# Variants of an antibody Fv against an SDR family oxidoreductase

The target was an SDR family NAD(P)-dependent oxidoreductase from *Paenibacillus*; the sequence may be one domain of it.

Target sequence (its residues carry no prefix below): MKNKVVIVTGAGTGLGKAVAIKLAEEGAQVVLVGRRKEKLQDVAQIIKNSGGQSLIIPADITDQDDVQRLRDQVLEQTGRIDVLINNAQGVQVRTSPFMI

Starting antibody Fv (H: heavy chain, L: light chain, each numbered sequentially): VH: QVQLQESGPGLVKPSETLSLTCTVSGGSMSLFNPIWGWIRQPPGKGLEWIGSIDSSGNTNYNPSLKSRVTISVDTSKNQFSLKMNSMTAADTAVYYCARIAQLGGGPLGRRPQPMFFYWGQGTLVTVSS VL: QSALTQPPSVSGAPGQRVAISCTGSSANIGAGNAVHWYQQLPRTAPKLLIYGNDWRPSGVPDRFSGSQSGTSASLVITGLQPEDEADYFCQSYDDSLEALVFGTGTKVTVL

Co-folded model of the target and the binder:
């Protein structure tokens, strides 16, 4: 996962949080996505304390305009998107054929 | 938002070396090892990729131009540059610098799919005696 | 010789639909390499219009759409507007040339 940019939705709590922390330990650049910024900040601090890298983008992934903005911001800030891990229950996120 | 601006001479004599600089503002050149590119467009014609460099200094060149091209980066000045040797009239073009972004690559080993995410305004370089 | 071929021009009246083809090969689009599209308004730099075959950046109207099938790609403009009059370029990666390649370009004229 080294130097890969991985978007994790629902990253502020539960399985999404655990997955985000694990991916950062494996060298990924983790983009933390969720609606509540304060929860994402807690995860980002854990990742920072372990020497990992992360980026916080609060977003409502049920809103197509927010998903478009999320993609733009990830590309603007990191220059790449490699993987999407969709952890949000019951949510459809439009993806390119190059995101799984 | 990142902004890019080309600078350098607009006139180059045949057989001489073109030297252009791109100044980057509104963002970091070092965070996440961004990739920067050069593209050219002869007047009234299409676009040609010249090469790219990441902020660590790793380069990729268009094989058709590689023997004449050197791209470099100076992150302390927020700049990257293009040198092209042995200029001829066929090299007359608008030269653009750009921020490159990529899709794919993931754990499945897919080839990165580069795109030119932001462009400078371009600078016309004329090769004439 | 271009690896990606586009029609030199297409035209339509305001409100009509136009389509721009980008014809590649097994070495580029047919290898599964993504297609990106750029709009170049008169006397300006190109601007990213579509990336990853069919994604729009923020600020690009939804009347612009992209698609890919086989060795080719297409950009469609619906509800054609006067401000859409520009040159349009596709772009991909060519495995054989080991290079980023642009299409030959298409001038869209609004009648």
């Amino acid at each position: 996962m080294k130097n890969k940019v991985v978007i994790v939705t629902g990253a502020g709590t539960g399985l999404g949080k655990a997955v985000a922390i694990k991916l950062a330990e494996e060298g990924a650049q983790v983009v933390l996505v969720g609606r509540r910024k304060e929860k994402l900040q807690d995860v980002a601090q854990i990742i920072k304390n372990s020497g990992g890298q992360s980026l916080i983008i609060p977003a409502d992934i049920t809103d197509q305009d927010d998903v478009q903005r999320l993609r733009d911001q990830v590309l603007e800030q990191t220059g790449r998107i490699d993987v999407l891990i969709n952890n949000a229950q019951g949510v459809q996120v439009r993806t390119s054929p190059f995101m799984i | 938002q990142v902004q890019l601006q080309e600078s350098g001479p607009g006139l180059v004599k045949p057989s001489e070396t073109l030297s252009l600089t791109c100044t980057v503002s509104g963002g970091s050149m070092s965070l996440f090892n961004p990739i920067w590119g050069w593209i050219r467009q002869p007047p009234g014609k299409g676009l040609e990729w010249i090469g790219s460099i990441d902020s660590s200094g790793n380069t990729n060149y268009n094989p058709s131009l590689k023997s004449r091209v050197t791209i470099s980066v100076d992150t302390s000045k927020n700049q990257f540059s293009l040198k092209m040797n042995s200029m001829t009239a066929a090299d007359t073009a608008v030269y653009y610098c750009a921020r490159i972004a990529q899709l794919g690559g993931g754990p499945l080993g897919r080839r990165p799919q580069p795109m030119f995410f932001y462009w400078g305004q371009g600078t016309l370089v004329t090769v004439s005696s | 010789q271009s690896a990606l071929t586009q029609p030199p021009s297409v035209s339509g009246a305001p409100g009509q639909r136009v389509a721009i083809s980008c014809t590649g090969s097994s070495a580029n689009i047919g290898a599964g390499n993504a297609v990106h599209w750029y709009q170049q308004l008169p006397r300006t730099a190109p601007k990213l219009l579509i990336y990853g075959n069919d994604w729009r950046p923020s600020g690009v109207p939804d009347r612009f759409s992209g698609s890919q099938s086989g060795t080719s790609a297409s950009l469609v403009i619906t509800g054609l507007q006067p401000e859409d009059e520009a040159d349009y370029f596709c772009q991909s990666y060519d495995d054989s040339l080991e290079a980023l390649v642009f299409g030959t370009g298409t001038k869209v004229t609004v009648l």

None of the antibodies described here was made or tested; the structures are computed, and every effect on binding is a prediction.

## H:F32K

The first variant carried the substitution H:F32K in CDR-H1, and it was a better predicted binder than the starting design. H:F32 had rested against Q29 and T78, both polar. H:K32 made no steady contact with the target in its place. Elsewhere, H:L103 gained contact with F98, while H:A101 lost its contact with G79. A charged, flexible side chain may simply suit these polar surroundings better than an exposed aromatic ring, although the contacts alone do not account for the gain. H:K32 was carried forward in the working design.

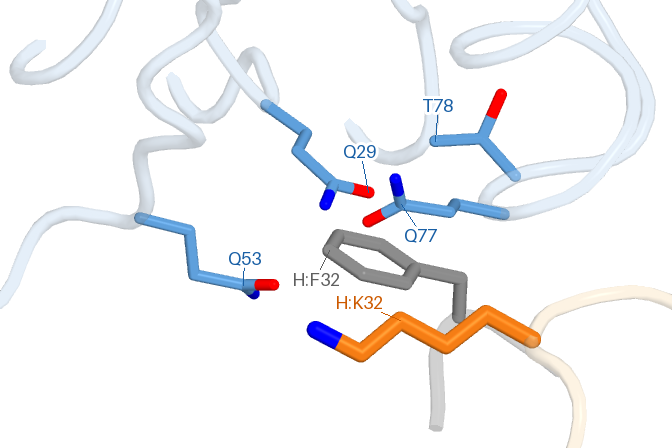
Close-up of H:F32K, with the old side chain in gray, the new one in orange and target residues Q29, Q53, Q77 and T78 in blue. The close-ups each come from a single predicted structure, whose polar contacts are dashed; the text goes by what most predictions agree on, which may be fewer bonds.

## H:M115F

The substitution H:M115F, in CDR-H3, was predicted to be helpful. Both the old methionine and the new phenylalanine lay against L75, a hydrophobic residue on a target helix, so the contact was kept and only the side chain making it changed. A larger aromatic surface against leucine is a plausible reason for the improvement. Other contacts appeared as well: H:K32 now hydrogen-bonded to Q53, L:D54 formed a salt bridge with R94, and L:W55 also reached R94. Their share in the result cannot be separated from that of the ring. The working design now held H:K32 and H:F115.

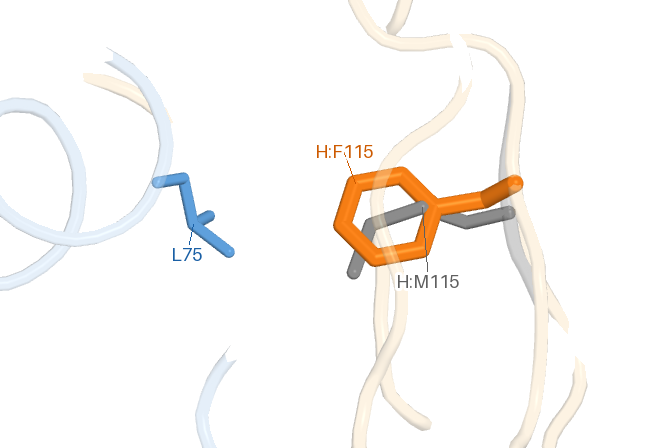
Close-up of H:M115F beside target residue L75.

## L:G52R

In CDR-L2, the substitution L:G52R gave a far poorer predicted binder than the working design. L:G52 had sat close to S96 and P97 in a target loop, touching them only lightly. L:R52 found no steady partner there. Around it, L:W55 lost its contacts with R94 and T95, and the hydrogen bond of L:Y51 moved from R71 to D72. The likely problem is size: a long, charged side chain replaced a residue with none, at a place where the two chains were already close. The glycine was kept.

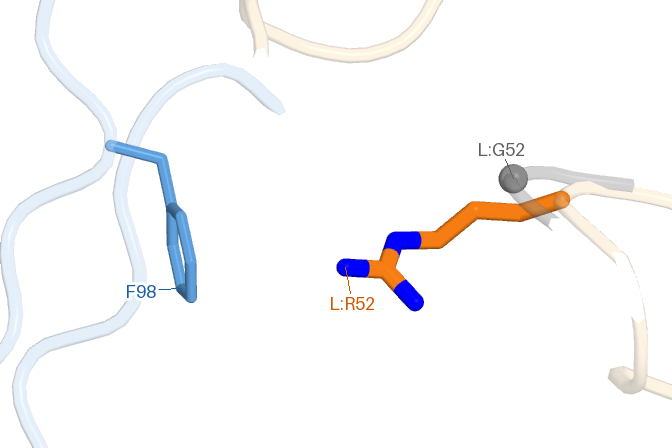
Close-up of L:G52R, with target residue F98 drawn.

## L:P57R

Predicted affinity was about unchanged with L:P57R, another substitution in CDR-L2. The proline had made only slight contact with Q68 and D72, whereas L:R57 formed a salt bridge with D72, as opposite charges would allow. Against that, the side chain of L:S58 lost its hydrogen bond to the same aspartate, and the salt bridge between L:D54 and R94 disappeared. The new charge pair may have been offset by these losses. The working design stayed as it was.

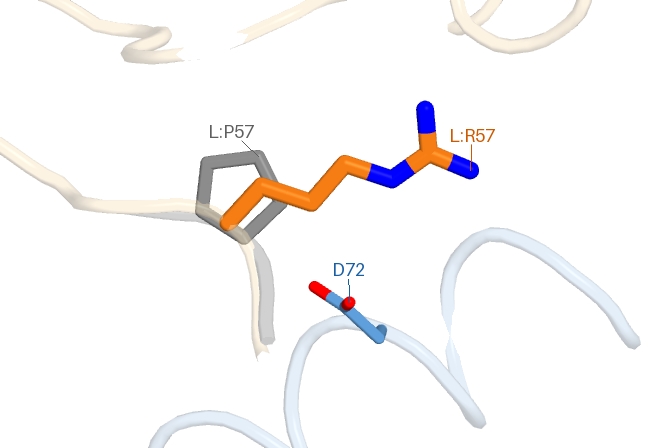
Close-up of L:P57R beside target residue D72.

## H:G106S

The substitution H:G106S, in CDR-H3, was predicted to be harmless but brought no gain. The backbone of H:G106 had been hydrogen-bonded to the backbone of D82; H:S106 held no steady contact with the target. H:L103 did pick up a contact with P97, which may have made up for part of the loss. Losing this one backbone link was evidently not costly in the model. The working design kept its glycine.

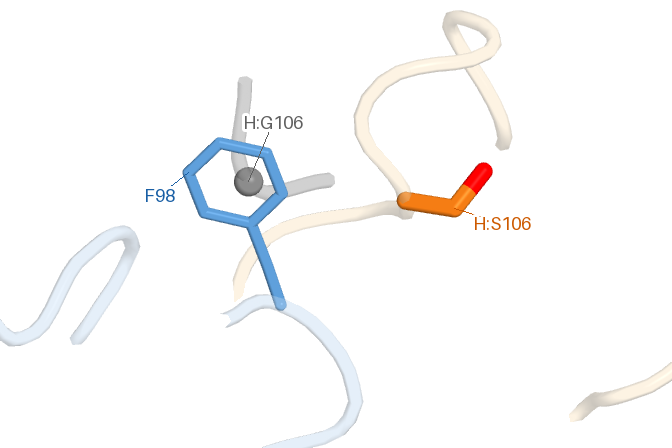
Close-up of H:G106S, with the old binder laid onto the new pose and target residue F98 drawn.

## H:A101Y

With H:A101Y, also in CDR-H3, the variant was about as likely to bind as the working design, by the model. The small alanine had only grazed L75 and G79. H:Y101 lay firmly against both and added a hydrogen bond to E76. In the same pose, however, the side chain of H:R99 gave up its hydrogen bond to the backbone of E76, and the salt bridge from L:D54 to R94 was lost. New contacts near E76 thus came with the loss of an old one, a possible reason for the level result. The alanine remained.

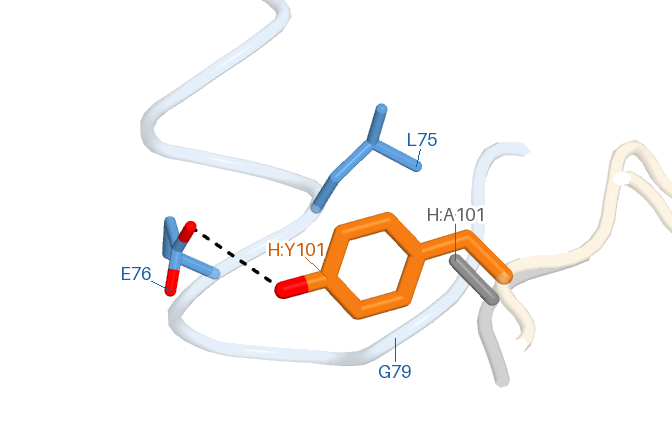
Close-up of H:A101Y beside target residues L75, E76 and G79.

## L:S58T

The substitution L:S58T left predicted affinity essentially level. Serine and threonine both carry a hydroxyl group, and the contacts reflected this: at L:58 the backbone and the side chain each kept a hydrogen bond to D72. The extra methyl group of threonine gained no new contact. The only recorded loss was distant, the hydrogen bond from H:K32 to Q53. The serine was retained.

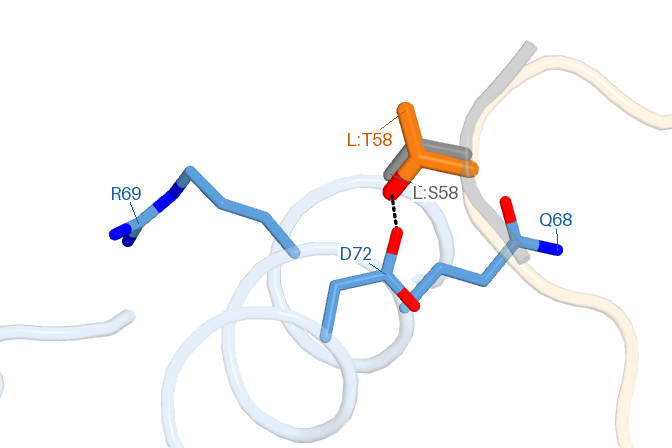
Close-up of L:S58T beside target residues Q68, R69 and D72.

## L:R56K

Replacing one positive side chain with another, L:R56K was predicted to make little difference. The arginine had touched Q68 and R71 only lightly, and the lysine did the same. The salt bridge from L:D54 to R94 and the contact of L:W55 with T95 were both missing from the new pose, yet the prediction hardly moved. With the charge conserved and so little contact to begin with, a neutral outcome is unsurprising. L:R56 stayed in place.

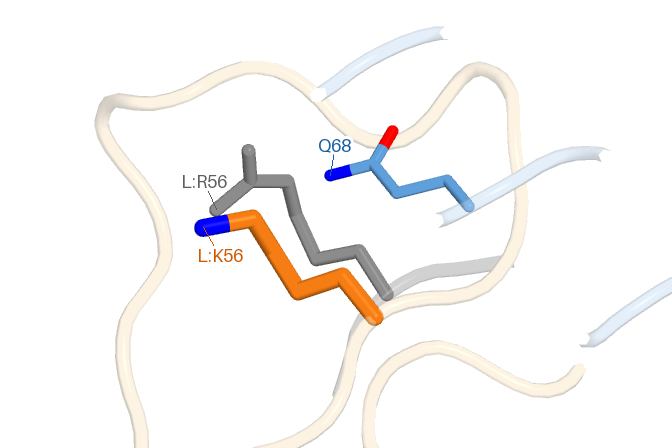
Close-up of L:R56K beside target residue Q68.

## L:G52Y

A second substitution at this glycine, L:G52Y, was predicted to be harmful. Unlike the arginine tried earlier, the tyrosine did find a partner, resting on P97. The cost appeared at the neighboring F98, which lost its contacts with H:L103, H:Q113 and L:A34. H:L103 and H:P107 touched I81 and I100 instead, and H:Q102 reached R80. Both large side chains tried at L:52 lowered the prediction, one charged and one aromatic, which again points to bulk as the likely fault. The working design was not altered.

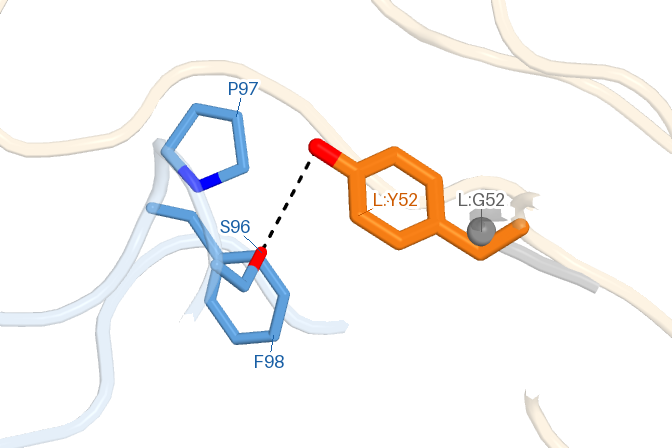
Close-up of L:G52Y beside target residues S96, P97 and F98.

## H:Y118R

Predicted affinity increased with H:Y118R, a substitution near the end of CDR-H3. The tyrosine had both hydrogen-bonded to E76 and lain against it. H:R118 replaced those contacts with a salt bridge to the same residue. Because E76 is acidic, a positive partner is a reasonable explanation for the gain. Other changes came with it: H:Q1 also touched E76, H:N33 met G79, and H:K32 exchanged its hydrogen bond to Q53 for one to N3. The working design now held H:K32, H:F115 and H:R118.

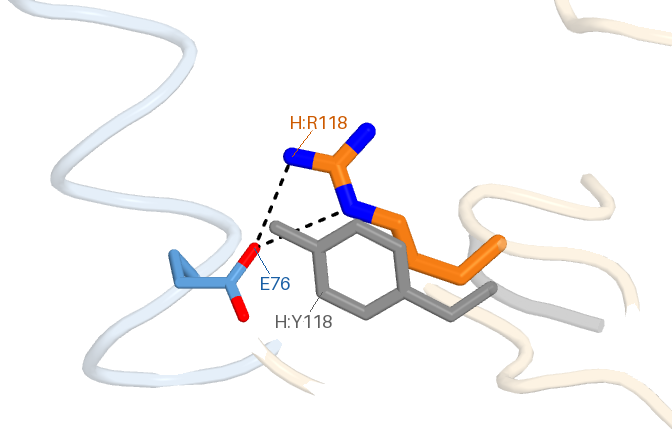
Close-up of H:Y118R beside target residue E76.

## L:W55F

Exchanging one aromatic for another, L:W55F gave no clear change in predicted affinity. The tryptophan had been set against R71 and R94. The smaller phenylalanine kept both contacts and also met T95 and S96. On the heavy chain, H:N33 lost its hydrogen bond to the backbone of T78 and its contact with G79. An aromatic ring of either size appears to serve at this position. The tryptophan was kept.

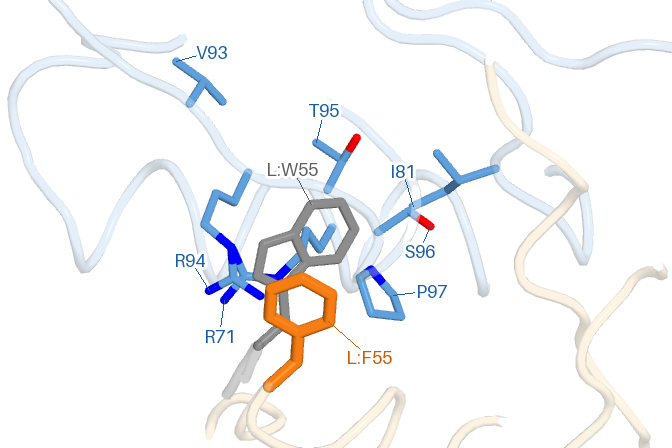
Close-up of L:W55F beside target residues R71, I81, V93, R94, T95, S96 and P97.

## H:F117I

The CDR-H3 substitution H:F117I made a poorer predicted binder. H:F117 had lain across L75 and E76; the isoleucine, hydrophobic but smaller and without a ring, kept L75 and lost E76. H:Q1 and H:R99 also lost their packing contacts with E76. Reduced coverage of this part of the helix is the likeliest explanation. The phenylalanine stayed.

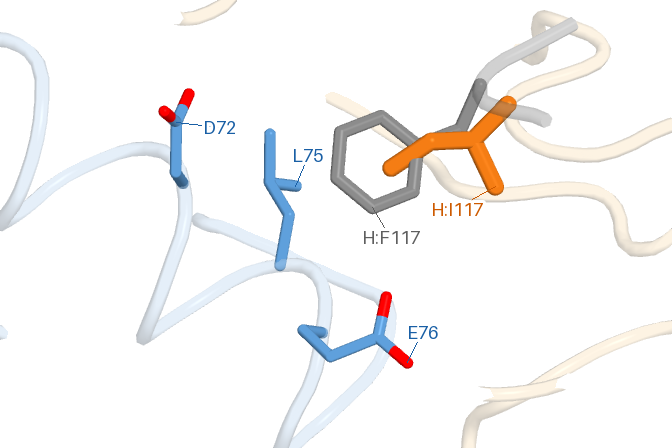
Close-up of H:F117I beside target residues D72, L75 and E76.

## H:Q113V

Predicted affinity was lower with H:Q113V, again in CDR-H3. The glutamine had rested against F98, and the shorter valine made no steady contact there. Further off, H:N33 lost its contacts with T78 and G79, and H:G106 its backbone hydrogen bond to D82. The lost reach toward F98 may explain the decline, though the other losses cannot be excluded. H:Q113 was retained.

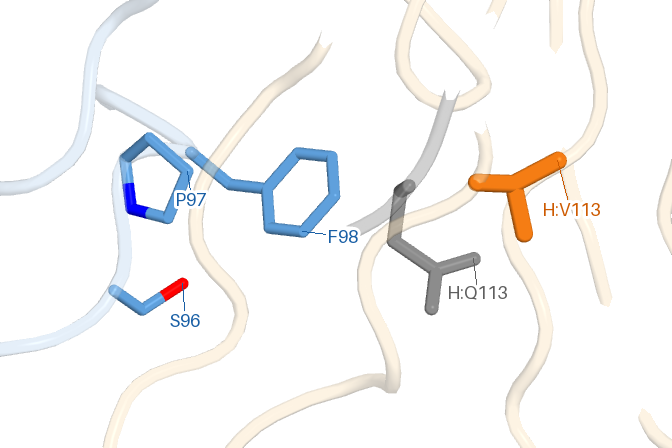
Close-up of H:Q113V beside target residues S96, P97 and F98.

## L:P57L

A return to the light chain with L:P57L had little predicted effect. The leucine lay against D72, which the proline had only skimmed, and L:S58 also moved into contact with that aspartate. H:R110 lost its contact with F98. A hydrophobic side chain has little to offer an acidic one, which fits the absence of any gain. The proline remained.

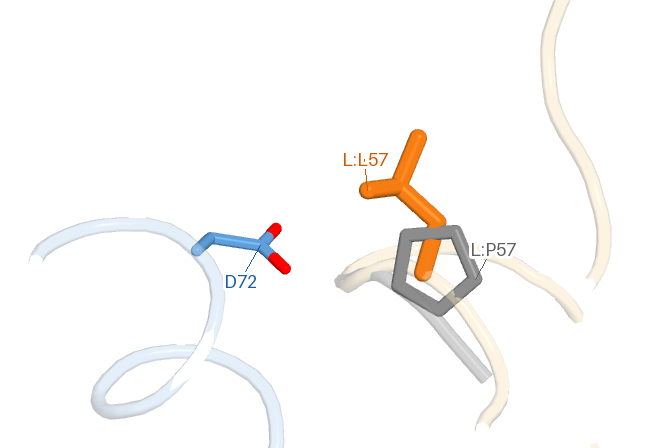
Close-up of L:P57L beside target residue D72.

## H:L31E

The substitution H:L31E, in CDR-H1, was predicted to be neutral. H:L31 had been only lightly in contact with Q77, and H:E31 had no steady contact at all. Nearby, H:K32 lost its hydrogen bond to N3 and H:N33 its contact with G79; H:R110 no longer met F98. So slight a contact probably contributed little, whichever side chain was present. The leucine was kept.

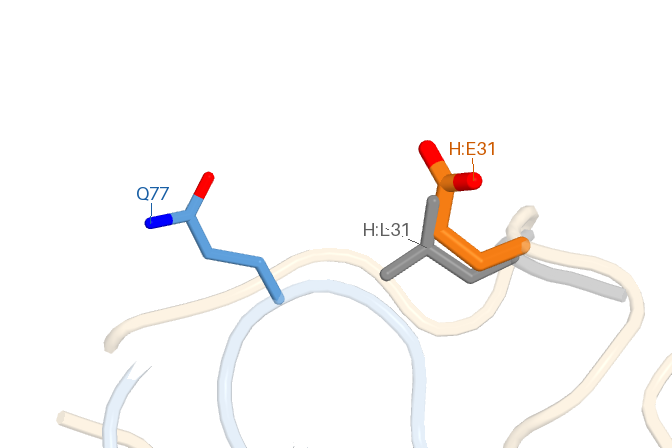
Close-up of H:L31E beside target residue Q77.

## The best design

The best design was therefore the start with H:F32K, H:M115F and H:Y118R, and it was a far better predicted binder than the start.

Final design: VH: QVQLQESGPGLVKPSETLSLTCTVSGGSMSLKNPIWGWIRQPPGKGLEWIGSIDSSGNTNYNPSLKSRVTISVDTSKNQFSLKMNSMTAADTAVYYCARIAQLGGGPLGRRPQPFFFRWGQGTLVTVSS VL: QSALTQPPSVSGAPGQRVAISCTGSSANIGAGNAVHWYQQLPRTAPKLLIYGNDWRPSGVPDRFSGSQSGTSASLVITGLQPEDEADYFCQSYDDSLEALVFGTGTKVTVL

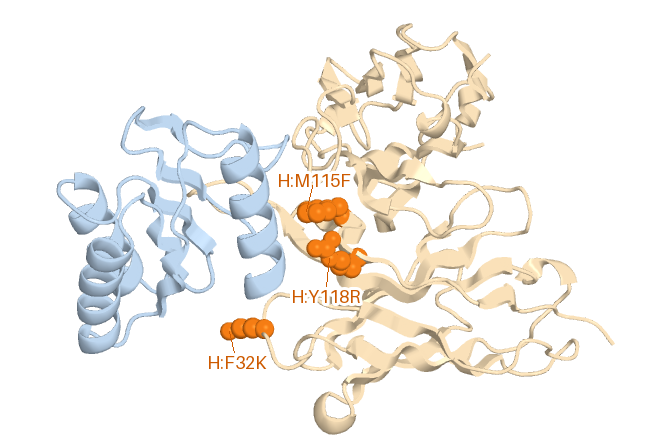
The whole final complex, with the target in pale blue, the binder in pale orange and the side chains that differ from the start as orange spheres.

## What this target wants from a binder

The predictions favor a heavy chain that covers the helix carrying L75 and E76. L75 calls for aromatic side chains: phenylalanine at H:115 was preferred to methionine, and at H:117 to isoleucine. E76 calls for positive charge, with arginine at H:118 favored over tyrosine; in the final model H:R99 also forms a salt bridge with it. At H:32, lysine was favored over phenylalanine, but its hydrogen-bonding partner changed between models, so the reason remains uncertain.

The loop around F98 needs contact without crowding. The predictions favor glutamine over valine at H:113, and glycine at L:52, where both arginine and tyrosine were harmful. Bulk at L:52 is the clearest thing to avoid.

Other positions were tolerant. L:57 accepted proline, arginine or leucine, L:58 serine or threonine, L:56 arginine or lysine, and L:55 tryptophan or phenylalanine. H:31, H:101 and H:106 each accepted the one replacement tried. Several of these neutral variants gained a contact, even a salt bridge, while losing others. An added contact is therefore a weak guide by itself; what matters is whether the neighboring contacts survive it.